The target is universal stress protein UspA from a Clostridiales bacterium.

Target sequence: MGKSHNVLICVTRQRSCERLIRVGYERSKLSGGKPYVIHVAPIGENFLGNPKEGEALDYLFDISKQVGAEMTVLRSDEVVEVLSSFSEKHGIGIMVLGEPPKSQHKSNIIERLKRKLKDVEFIVVPA

Starting nanobody (VHH), numbered sequentially along the chain: QVQLVESGGGLVQAGDSLRLSCAASGRTSNILTMAWFRQAPGKEREFVAAINVVTGRTYYADSVRGRFTISKDNAKNTVNLRMNSLKSEDTAIYYCAAQESLSTTSFRERQYYAYWGQGTQVTVSS

Modelled complex:
Amino acid sequence: MGKSHNVLICVTRQRSCERLIRVGYERSKLSGGKPYVIHVAPIGENFLGNPKEGEALDYLFDISKQVGAEMTVLRSDEVVEVLSSFSEKHGIGIMVLGEPPKSQHKSNIIERLKRKLKDVEFIVVPA
Amino acid sequence: QVQLVESGGGLVQAGDSLRLSCAASGRTSNILTMAWFRQAPGKEREFVAAINVVTGRTYYADSVRGRFTISKDNAKNTVNLRMNSLKSEDTAIYYCAAQESLSTTSFRERQYYAYWGQGTQVTVSS
């Protein structure tokens, strides 16, 4: 049983940030929990897929602040471990993610997260 | 993996200015936040200032606001703390610290900093 009402909004690309944050914020209002925004950038890749990384992070900061979400950014190739550890630390009961590309073949991040976080509700937002 | 080395400490008079530098070396590409903390005799280590190395956003403890300025030289992986209008209460060992995350709240909290320098003494005499 995951009794937490806190919502973790997992963003990857700048063009989808507002949509994901809106979904997670509306859900946090329904649950009564706190919204969190996290971006885990792969090693060697630009934050939010934007070559102007400072502008990308300022943008993410601004839209996170608008909904009262704590924002966390880091670089890691271990996305499942980072998201799982963050979720346990902050009592996350609801996780919002964008739908992964259909070309996944060996590692479905969402399936791996569901195995690790059995008491967490997942909201997968269509592309 | 990441080494931090402070320099620039010393003995100064109240009202003087001093500039501390922190050189980062090793695997610095994942460092997103750098900060200064200080510890006076008999007190806990306290936050002084932080800078996000990607956006340039800066944060200050209330006790140093308006007097201290944190800045980063991106080309040199160096973070500086310019301390103006020094007071006897600023006497402390100043520590450089770094973390691999950027968070709107964790920049103040020492437990989130994985890397620390050995510290440099600042003594302000009246």
């Amino acid at each position: 049983m995951g009794k937490s009402h806190n919502v973790l909004i997992c963003v990857t690309r700048q063009r989808s940030c507002e949509r994901l944050i809106r979904v997670g914020y509306e859900r946090s209002k329904l649950s009564g929990g706190k919204p969190y925004v996290i971006h885990v950038a792969p090693i060697g890749e630009n934050f939010l897929g934007n070559p102007k990384e400072g502008e990308a992070l300022d943008y993410l900061f601004d839209i996170s602040k608008q909904v009262g979400a704590e924002m966390t950014v880091l670089r890691s190739d271990e996305v499942v471990e980072v998201l799982s550890s963050f979720s346990e630390k902050h009592g996350i009961g609801i996780m919002v993610l964008g739908e992964p590309p259909k070309s996944q073949h060996k590692s479905n991040i969402i399936e791996r997260l569901k195995r690790k976080l059995k008491d967490v509700e997942f909201i997968v937002v269509p592309a | 993996q990441v080494q931090l080395v402070e320099s620039g400490g010393g003995l100064v008079q109240a009202g003087d200015s001093l500039r501390l530098s922190c050189a980062a070396s090793g695997r610095t590409s994942n460092i997103l936040t750098m900060a200064w903390f200080r510890q006076a005799p008999g007190k806990e280590r306290e936050f002084v200032a932080a800078i996000n190395v990607v956006t340039g956003r800066t944060y200050y403890a209330d006790s140093v606001r308006g007097r201290f300025t944190i800045s980063k030289d991106n080309a040199k992986n160096t973070v500086n703390l310019r301390m103006n209008s020094l007071k006897s209460e600023d006497t402390a060992i100043y520590y450089c610290a770094a973390q691999e995350s950027l968070s709107t709240t964790s920049f103040r909290e020492r437990q989130y900093y994985a890397y620390w320098g050995q510290g440099t003494q600042v003594t302000v005499s009246s």

All structures and changes in binding described here are computed predictions, not measurements.

## Step 1: L32F

The L32F variant, altered in CDR1, is expected to bind far more weakly than the starting design. Binder Leu32 rests against target Phe47 and Val73, whereas with phenylalanine the nanobody cannot be placed reliably. The larger, rigid ring may not fit this hydrophobic patch, and Leu32 stays.

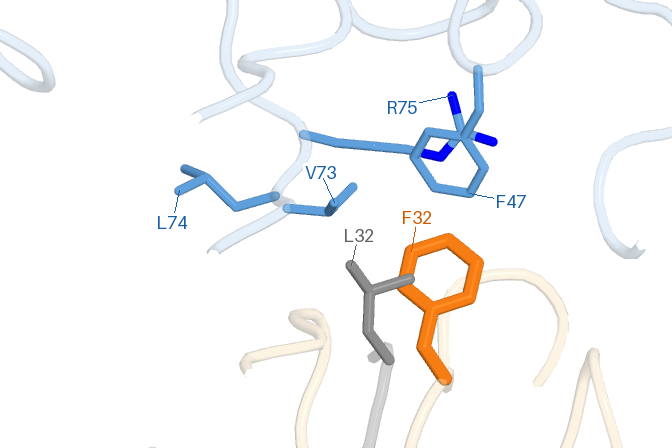
L32F beside target Phe47, Val73, Leu74 and Arg75, with the old side chain gray, the new one orange and target residues blue. In every panel, a dashed line is a polar contact in that particular model; the text follows the consensus of the predictions, so the two can differ.

## Step 2: T104R

With T104R in CDR3, the nanobody is predicted to bind more tightly, and this becomes the best design so far. Binder Thr104 contacts target Phe61 and Met71 and pairs with the Met71 backbone. Arginine preserves that packing and pairing, reaches target Lys65, and adds hydrogen bonds to the Ala69 backbone and, through its own backbone, to Glu70. Its long aliphatic stem and polar tip seem suited to spanning the target's helix and strand.

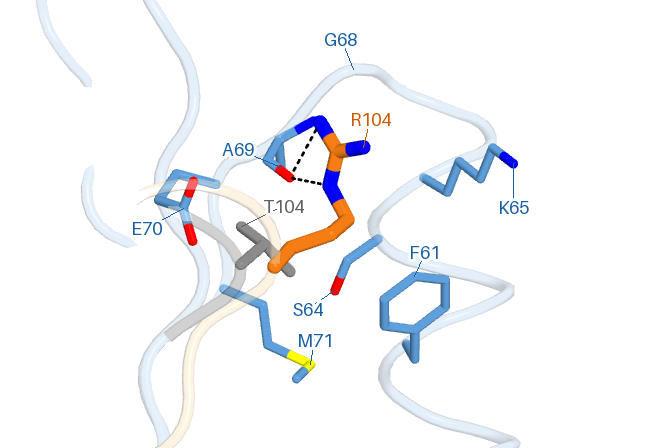
T104R among target Phe61, Lys65, Ala69, Glu70 and Met71.

## Step 3: L102I

The L102I variant's predicted affinity rises above that of the best design so far, and the substitution is carried forward. Either residue at this CDR3 position forms a main-chain hydrogen bond with target Val73. Isoleucine gives up packing against Val73, and binder Arg57 loses its salt bridge to target Asp62, so the contacts do not explain the gain. A β-branched residue may favor the extended backbone needed for strand pairing.

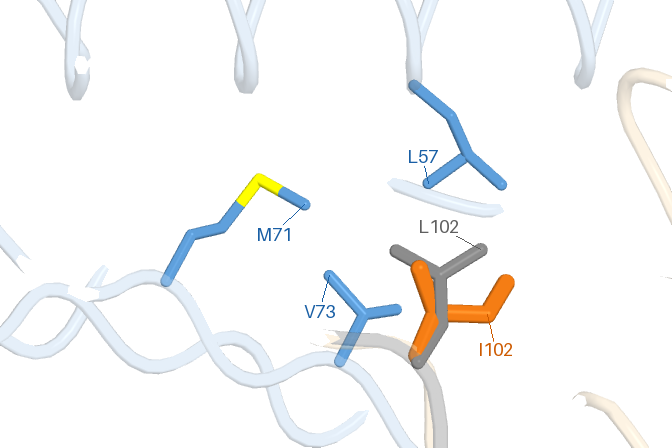
L102I with target Leu57, Met71 and Val73.

## Step 4: I102E/Y112I

The I102E/Y112I variant is expected to show much weaker binding than the best design so far. In CDR3, Ile102 pairs with target Val73, while Tyr112 lies against target Lys89 and hydrogen-bonds to His90. The variant yields no dependable complex and is dropped. A charge near hydrophobic residues or the loss of the tyrosine contacts could be responsible, but the effects cannot be separated.

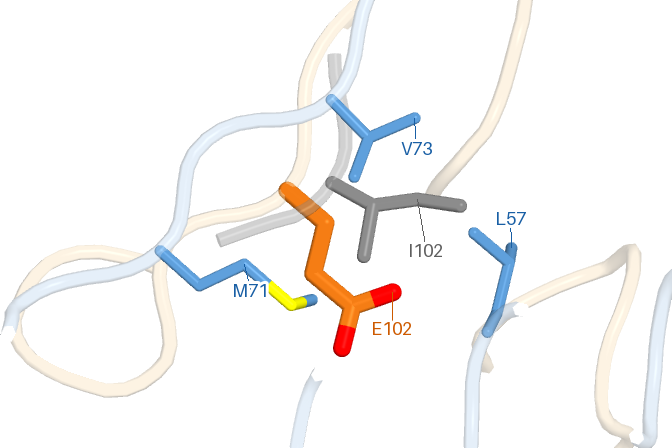
The I102E substitution with target Leu57, Met71 and Val73.

## Step 5: R104V

With R104V, the nanobody is modelled as binding far more loosely, so Arg104 stays. Of the arginine's target contacts, valine retains only Phe61, and even the main-chain pairing with Met71 disappears. A short, nonpolar side chain apparently lacks the reach and hydrogen bonding to hold this part of CDR3 against the strand.

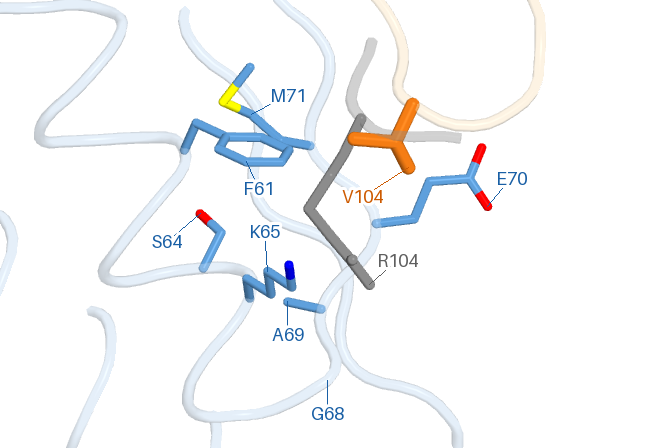
R104V among target Phe61, Lys65, Ala69, Glu70 and Met71.

## Step 6: E100D/R104Y

The E100D/R104Y variant's computed affinity sinks far below that of the best design so far. Binder Glu100, in CDR3, only grazes target Val73, Leu74 and Arg75, whereas Arg104 is extensively engaged. No reliable binding mode emerges, and neither substitution is kept. Losing the arginine is a plausible cause, although Asp100 may also contribute.

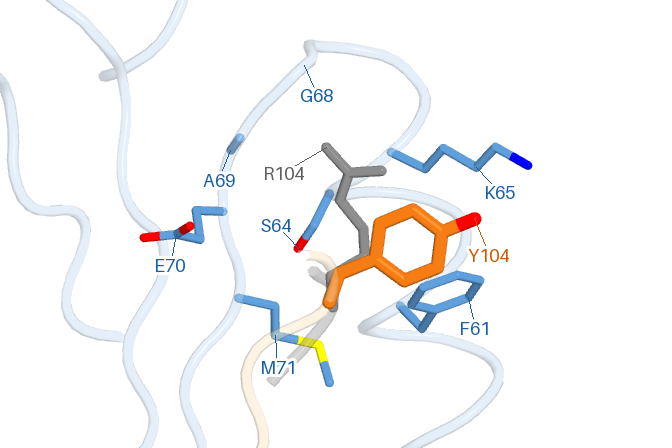
The R104Y substitution near target Phe61, Lys65, Ala69 and Met71.

## Step 7: R104N/Y112V

The R104N/Y112V variant is predicted to show weaker binding than the best design so far and is set aside. Binder Asn104 keeps contact with target Phe61 and Met71 and hydrogen-bonds to the Ala69 and Met71 backbones, but no longer reaches Lys65. Binder Val112 loses the tyrosine's contacts with target Lys89 and His90. The amide may partly stand in for arginine, and either substitution could account for the decline.

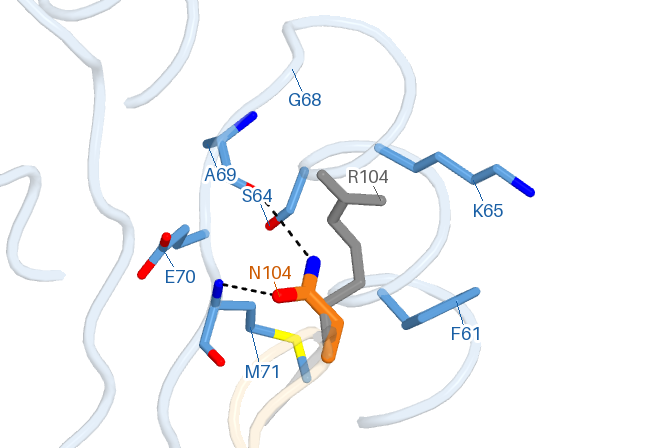
R104N with target Phe61, Lys65, Ala69, Glu70 and Met71.

## Step 8: L32V

With L32V, predicted binding is much looser, and Leu32 is retained. The leucine touches target Phe47 in the best design so far, while the valine variant has no well-defined placement. Since phenylalanine also fares badly, this position seems to depend on leucine's length and shape as well as its hydrophobicity.

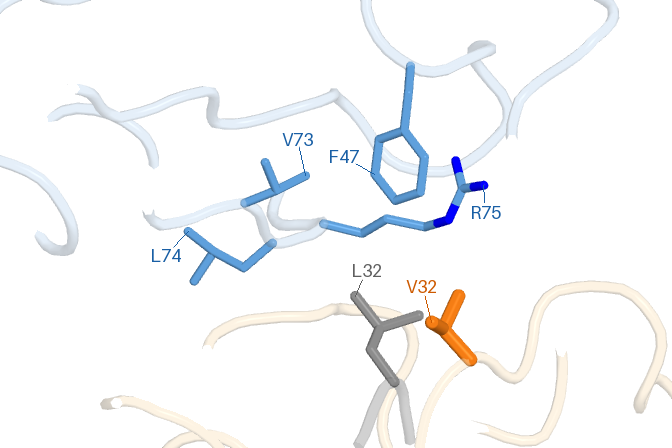
L32V beside target Phe47, Val73, Leu74 and Arg75.

## Step 9: I102T/T105Y

The I102T/T105Y variant's modelled affinity falls far below that of the best design so far, and the pair is discarded. Binder Ile102 pairs with target Val73, and Thr105, also in CDR3, hydrogen-bonds to target Glu70. The variant's own contacts are too uncertain to read. Added polarity at 102, added bulk at 105, or both may disturb the fit along the strand.

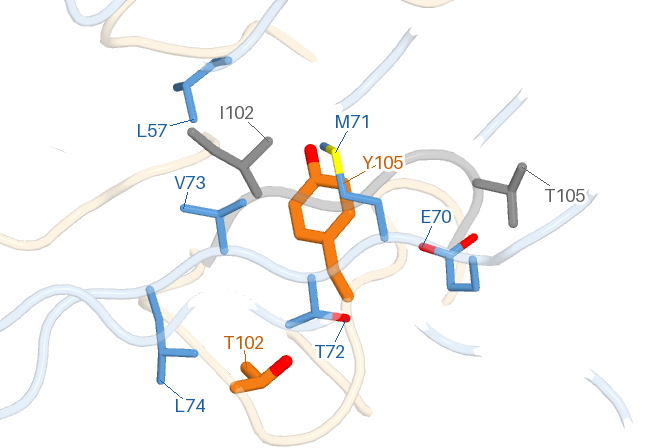
I102T/T105Y laid onto the earlier design's pose, with target Leu57 and Glu70 through Leu74.

## Step 10: E100Y

The E100Y variant is expected to bind far more weakly than the best design so far, so Glu100 stays. Although this glutamate only skims target Val73 to Arg75, replacing it leaves no trustworthy complex. Direct contacts do not account for this; the residue may help shape CDR3.

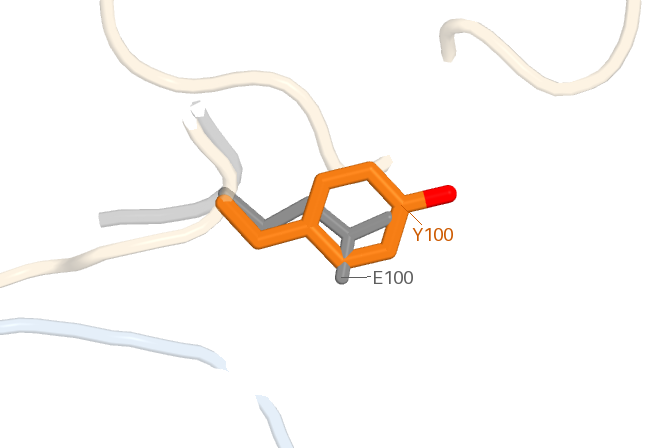
E100Y laid onto the earlier design's pose, with no target residue close enough to be drawn.

## Step 11: T55H

With T55H in CDR2, the nanobody is predicted to bind much more loosely, and the substitution is not kept. Binder Thr55 sits against target Gly54 and Leu57. Histidine retains only Leu57, which binder Ile102 now also touches. A small side chain probably approaches the helix at Gly54 more easily than an imidazole ring can.

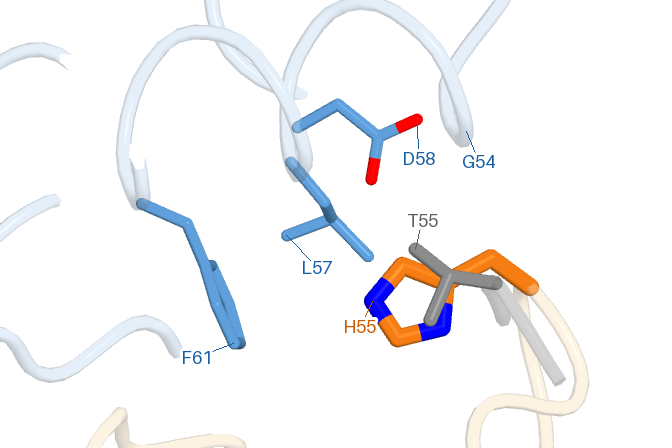
T55H against target Gly54, Leu57, Asp58 and Phe61.

## Step 12: S101R

The S101R variant's predicted affinity stays about level with that of the best design so far, which keeps Ser101. This CDR3 serine makes only glancing contact with target Thr72 to Leu74. Arginine settles against Thr72, and binder Ser106 gains a hydrogen bond to target Glu70. The position appears to have room for a long side chain, but the added contacts bring no clear benefit.

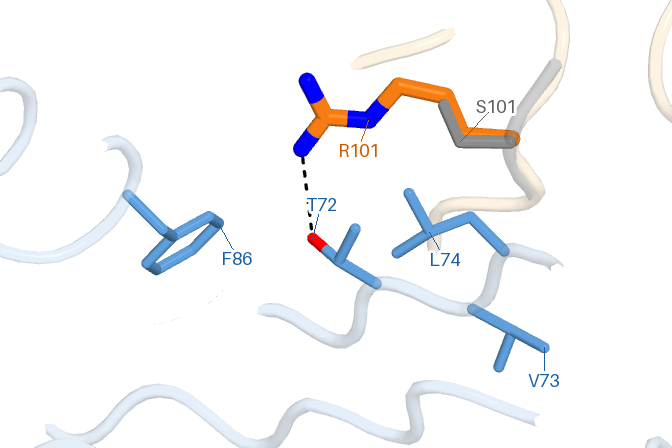
S101R with target Thr72, Val73, Leu74 and Phe86.

## Step 13: S103T/Y112E

The S103T/Y112E variant is expected to show stronger binding than the best design so far, and both CDR3 substitutions are carried forward. Binder Ser103 only brushes target Glu70 and Met71, whereas threonine, with its extra methyl group, rests against Thr72. Binder Glu112 exchanges the tyrosine's contacts with target Lys89 and His90 for a salt bridge to Lys89. Closer packing and charge pairing may both help, but neither is tested alone.

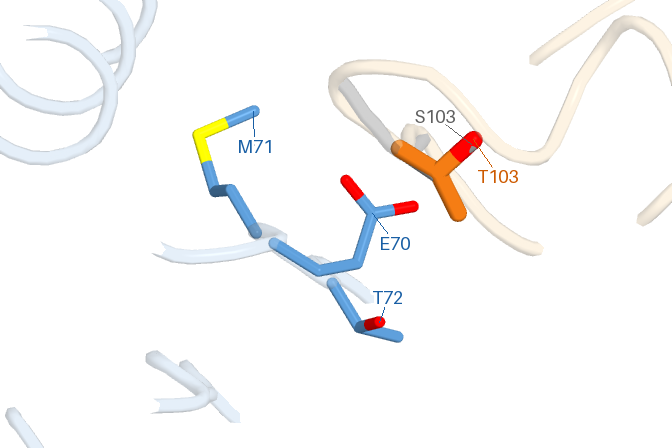
The S103T substitution beside target Glu70, Met71 and Thr72.

## Step 14: R104Y

With R104Y alone, the nanobody is computed to bind far more loosely, and Arg104 remains. Tyrosine keeps target Phe61 and Met71 as neighbors but loses the arginine's contacts with Ser64 and Lys65 and its hydrogen bonds to Ala69, Glu70 and Met71. Binder Thr103 also parts from target Thr72. As with valine, hydrophobic contact seems insufficient without the hydrogen bonds.

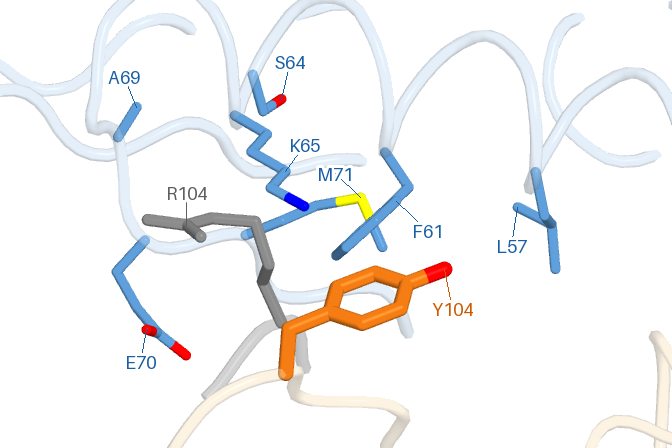
R104Y among target Phe61, Ser64, Lys65, Ala69, Glu70 and Met71.

## Step 15: T103P

The T103P variant's predicted affinity drops far below that of the best design so far, so Thr103 stays. The threonine contacts target Thr72, while the proline variant cannot be positioned with confidence. Proline restricts the backbone and lacks an amide hydrogen, which probably distorts the segment where binder residues 102 and 104 pair with the target strand.

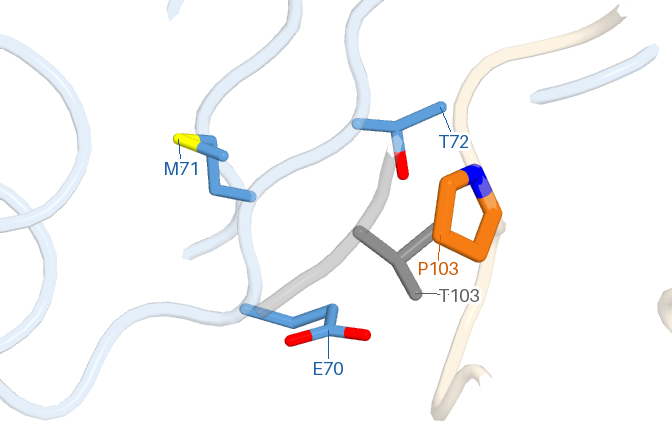
T103P laid onto the earlier design's pose, with target Glu70, Met71 and Thr72.

## Step 16: V54I

The V54I variant is expected to bind on par with the best design so far, and Val54 is kept. Both side chains at this CDR2 position touch target Phe47, Glu53 and Leu57. The additional carbon seems to be accommodated without finding a new partner.

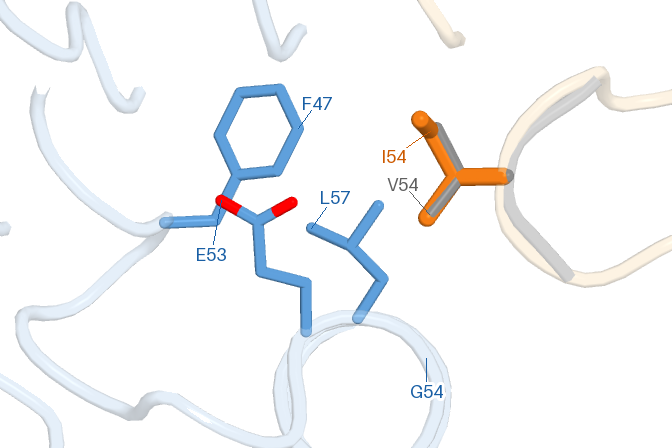
V54I with target Phe47, Glu53, Gly54 and Leu57.

## Step 17: L32G

With L32G, modelled binding is far looser, and the substitution is rejected. Glycine loses the leucine's contact with target Phe47, and binder Val54, Thr55 and Thr103 also shed contacts. Binder Asn30 now engages target Arg75, and binder Ile102 meets Phe47, but this rearrangement apparently cannot make up for the missing side chain.

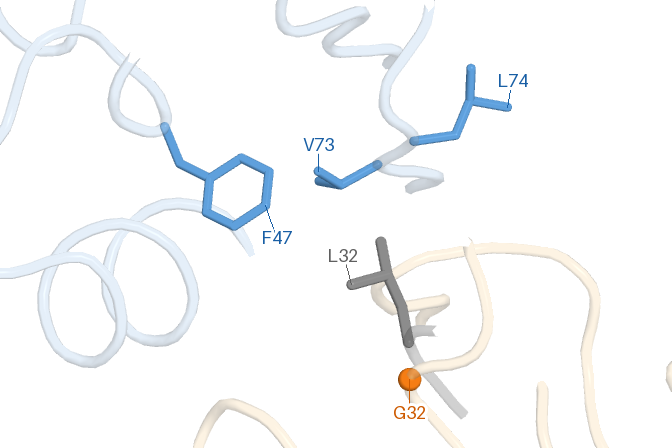
L32G beside target Phe47, Val73 and Leu74.

## Step 18: I102L

The I102L variant's computed affinity sinks below that of the best design so far, so Ile102 stays. The main-chain bond to target Val73 persists, but binder Thr55 loses target Gly54 and Leu57, and binder Arg104 loses its packing against Met71. This reversal agrees with step 3 and suggests that isoleucine acts indirectly, through the seating of the loops.

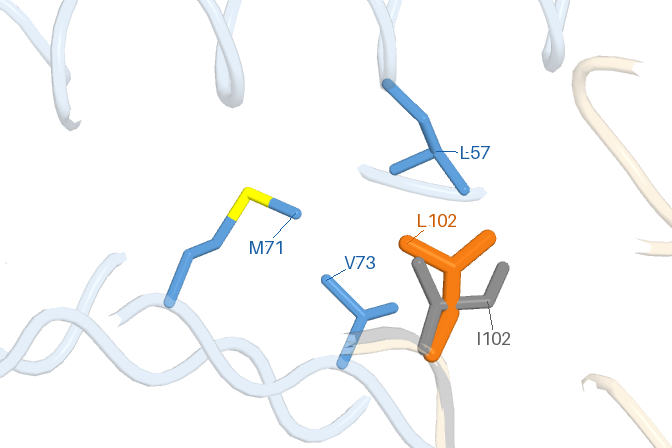
I102L with target Leu57, Met71 and Val73.

## Final design and target preferences

The best design overall is L102I/S103T/T104R/Y112E. It is predicted to bind far better than the starting nanobody, and its interface is modelled with confidence.

Final sequence: QVQLVESGGGLVQAGDSLRLSCAASGRTSNILTMAWFRQAPGKEREFVAAINVVTGRTYYADSVRGRFTISKDNAKNTVNLRMNSLKSEDTAIYYCAAQESITRTSFRERQEYAYWGQGTQVTVSS

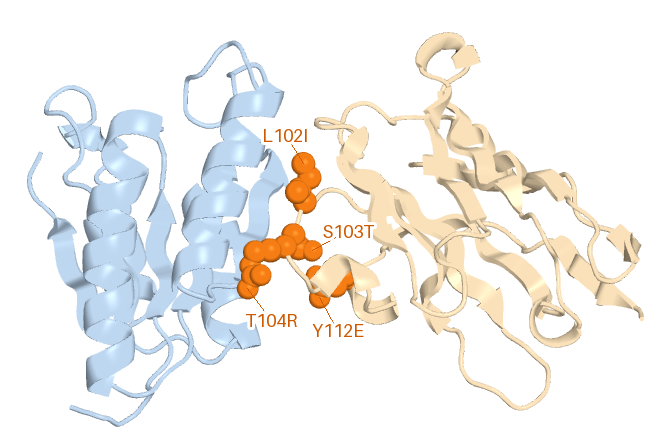
The whole final complex, with the target pale blue, the binder pale orange and side chains that differ from the start as orange spheres.

The predictions favor a CDR3 that runs along the target strand from Glu70 to Val73, with binder residues 102 and 104 pairing through their backbones. Position 102 prefers isoleucine to leucine. Position 104 does best with arginine, which lies against target Phe61, Ser64, Lys65 and Met71 and hydrogen-bonds to the Ala69 backbone. Binder Thr103 and Glu112 are favored as a pair, meeting target Thr72 and Lys89 respectively, while binder Thr105 and Ser106 hydrogen-bond to target Glu70.

Outside CDR3, the favored binder has leucine at 32 against target Phe47, valine or isoleucine at 54, and a compact threonine at 55 against the helix. Its Arg57, which is never varied, forms a salt bridge with target Asp58.

The predictions argue against smaller or aromatic residues at binder position 32, histidine at 55, proline at 103, and valine or tyrosine at 104. They also disfavor tyrosine in place of Glu100, even though that glutamate scarcely meets the target.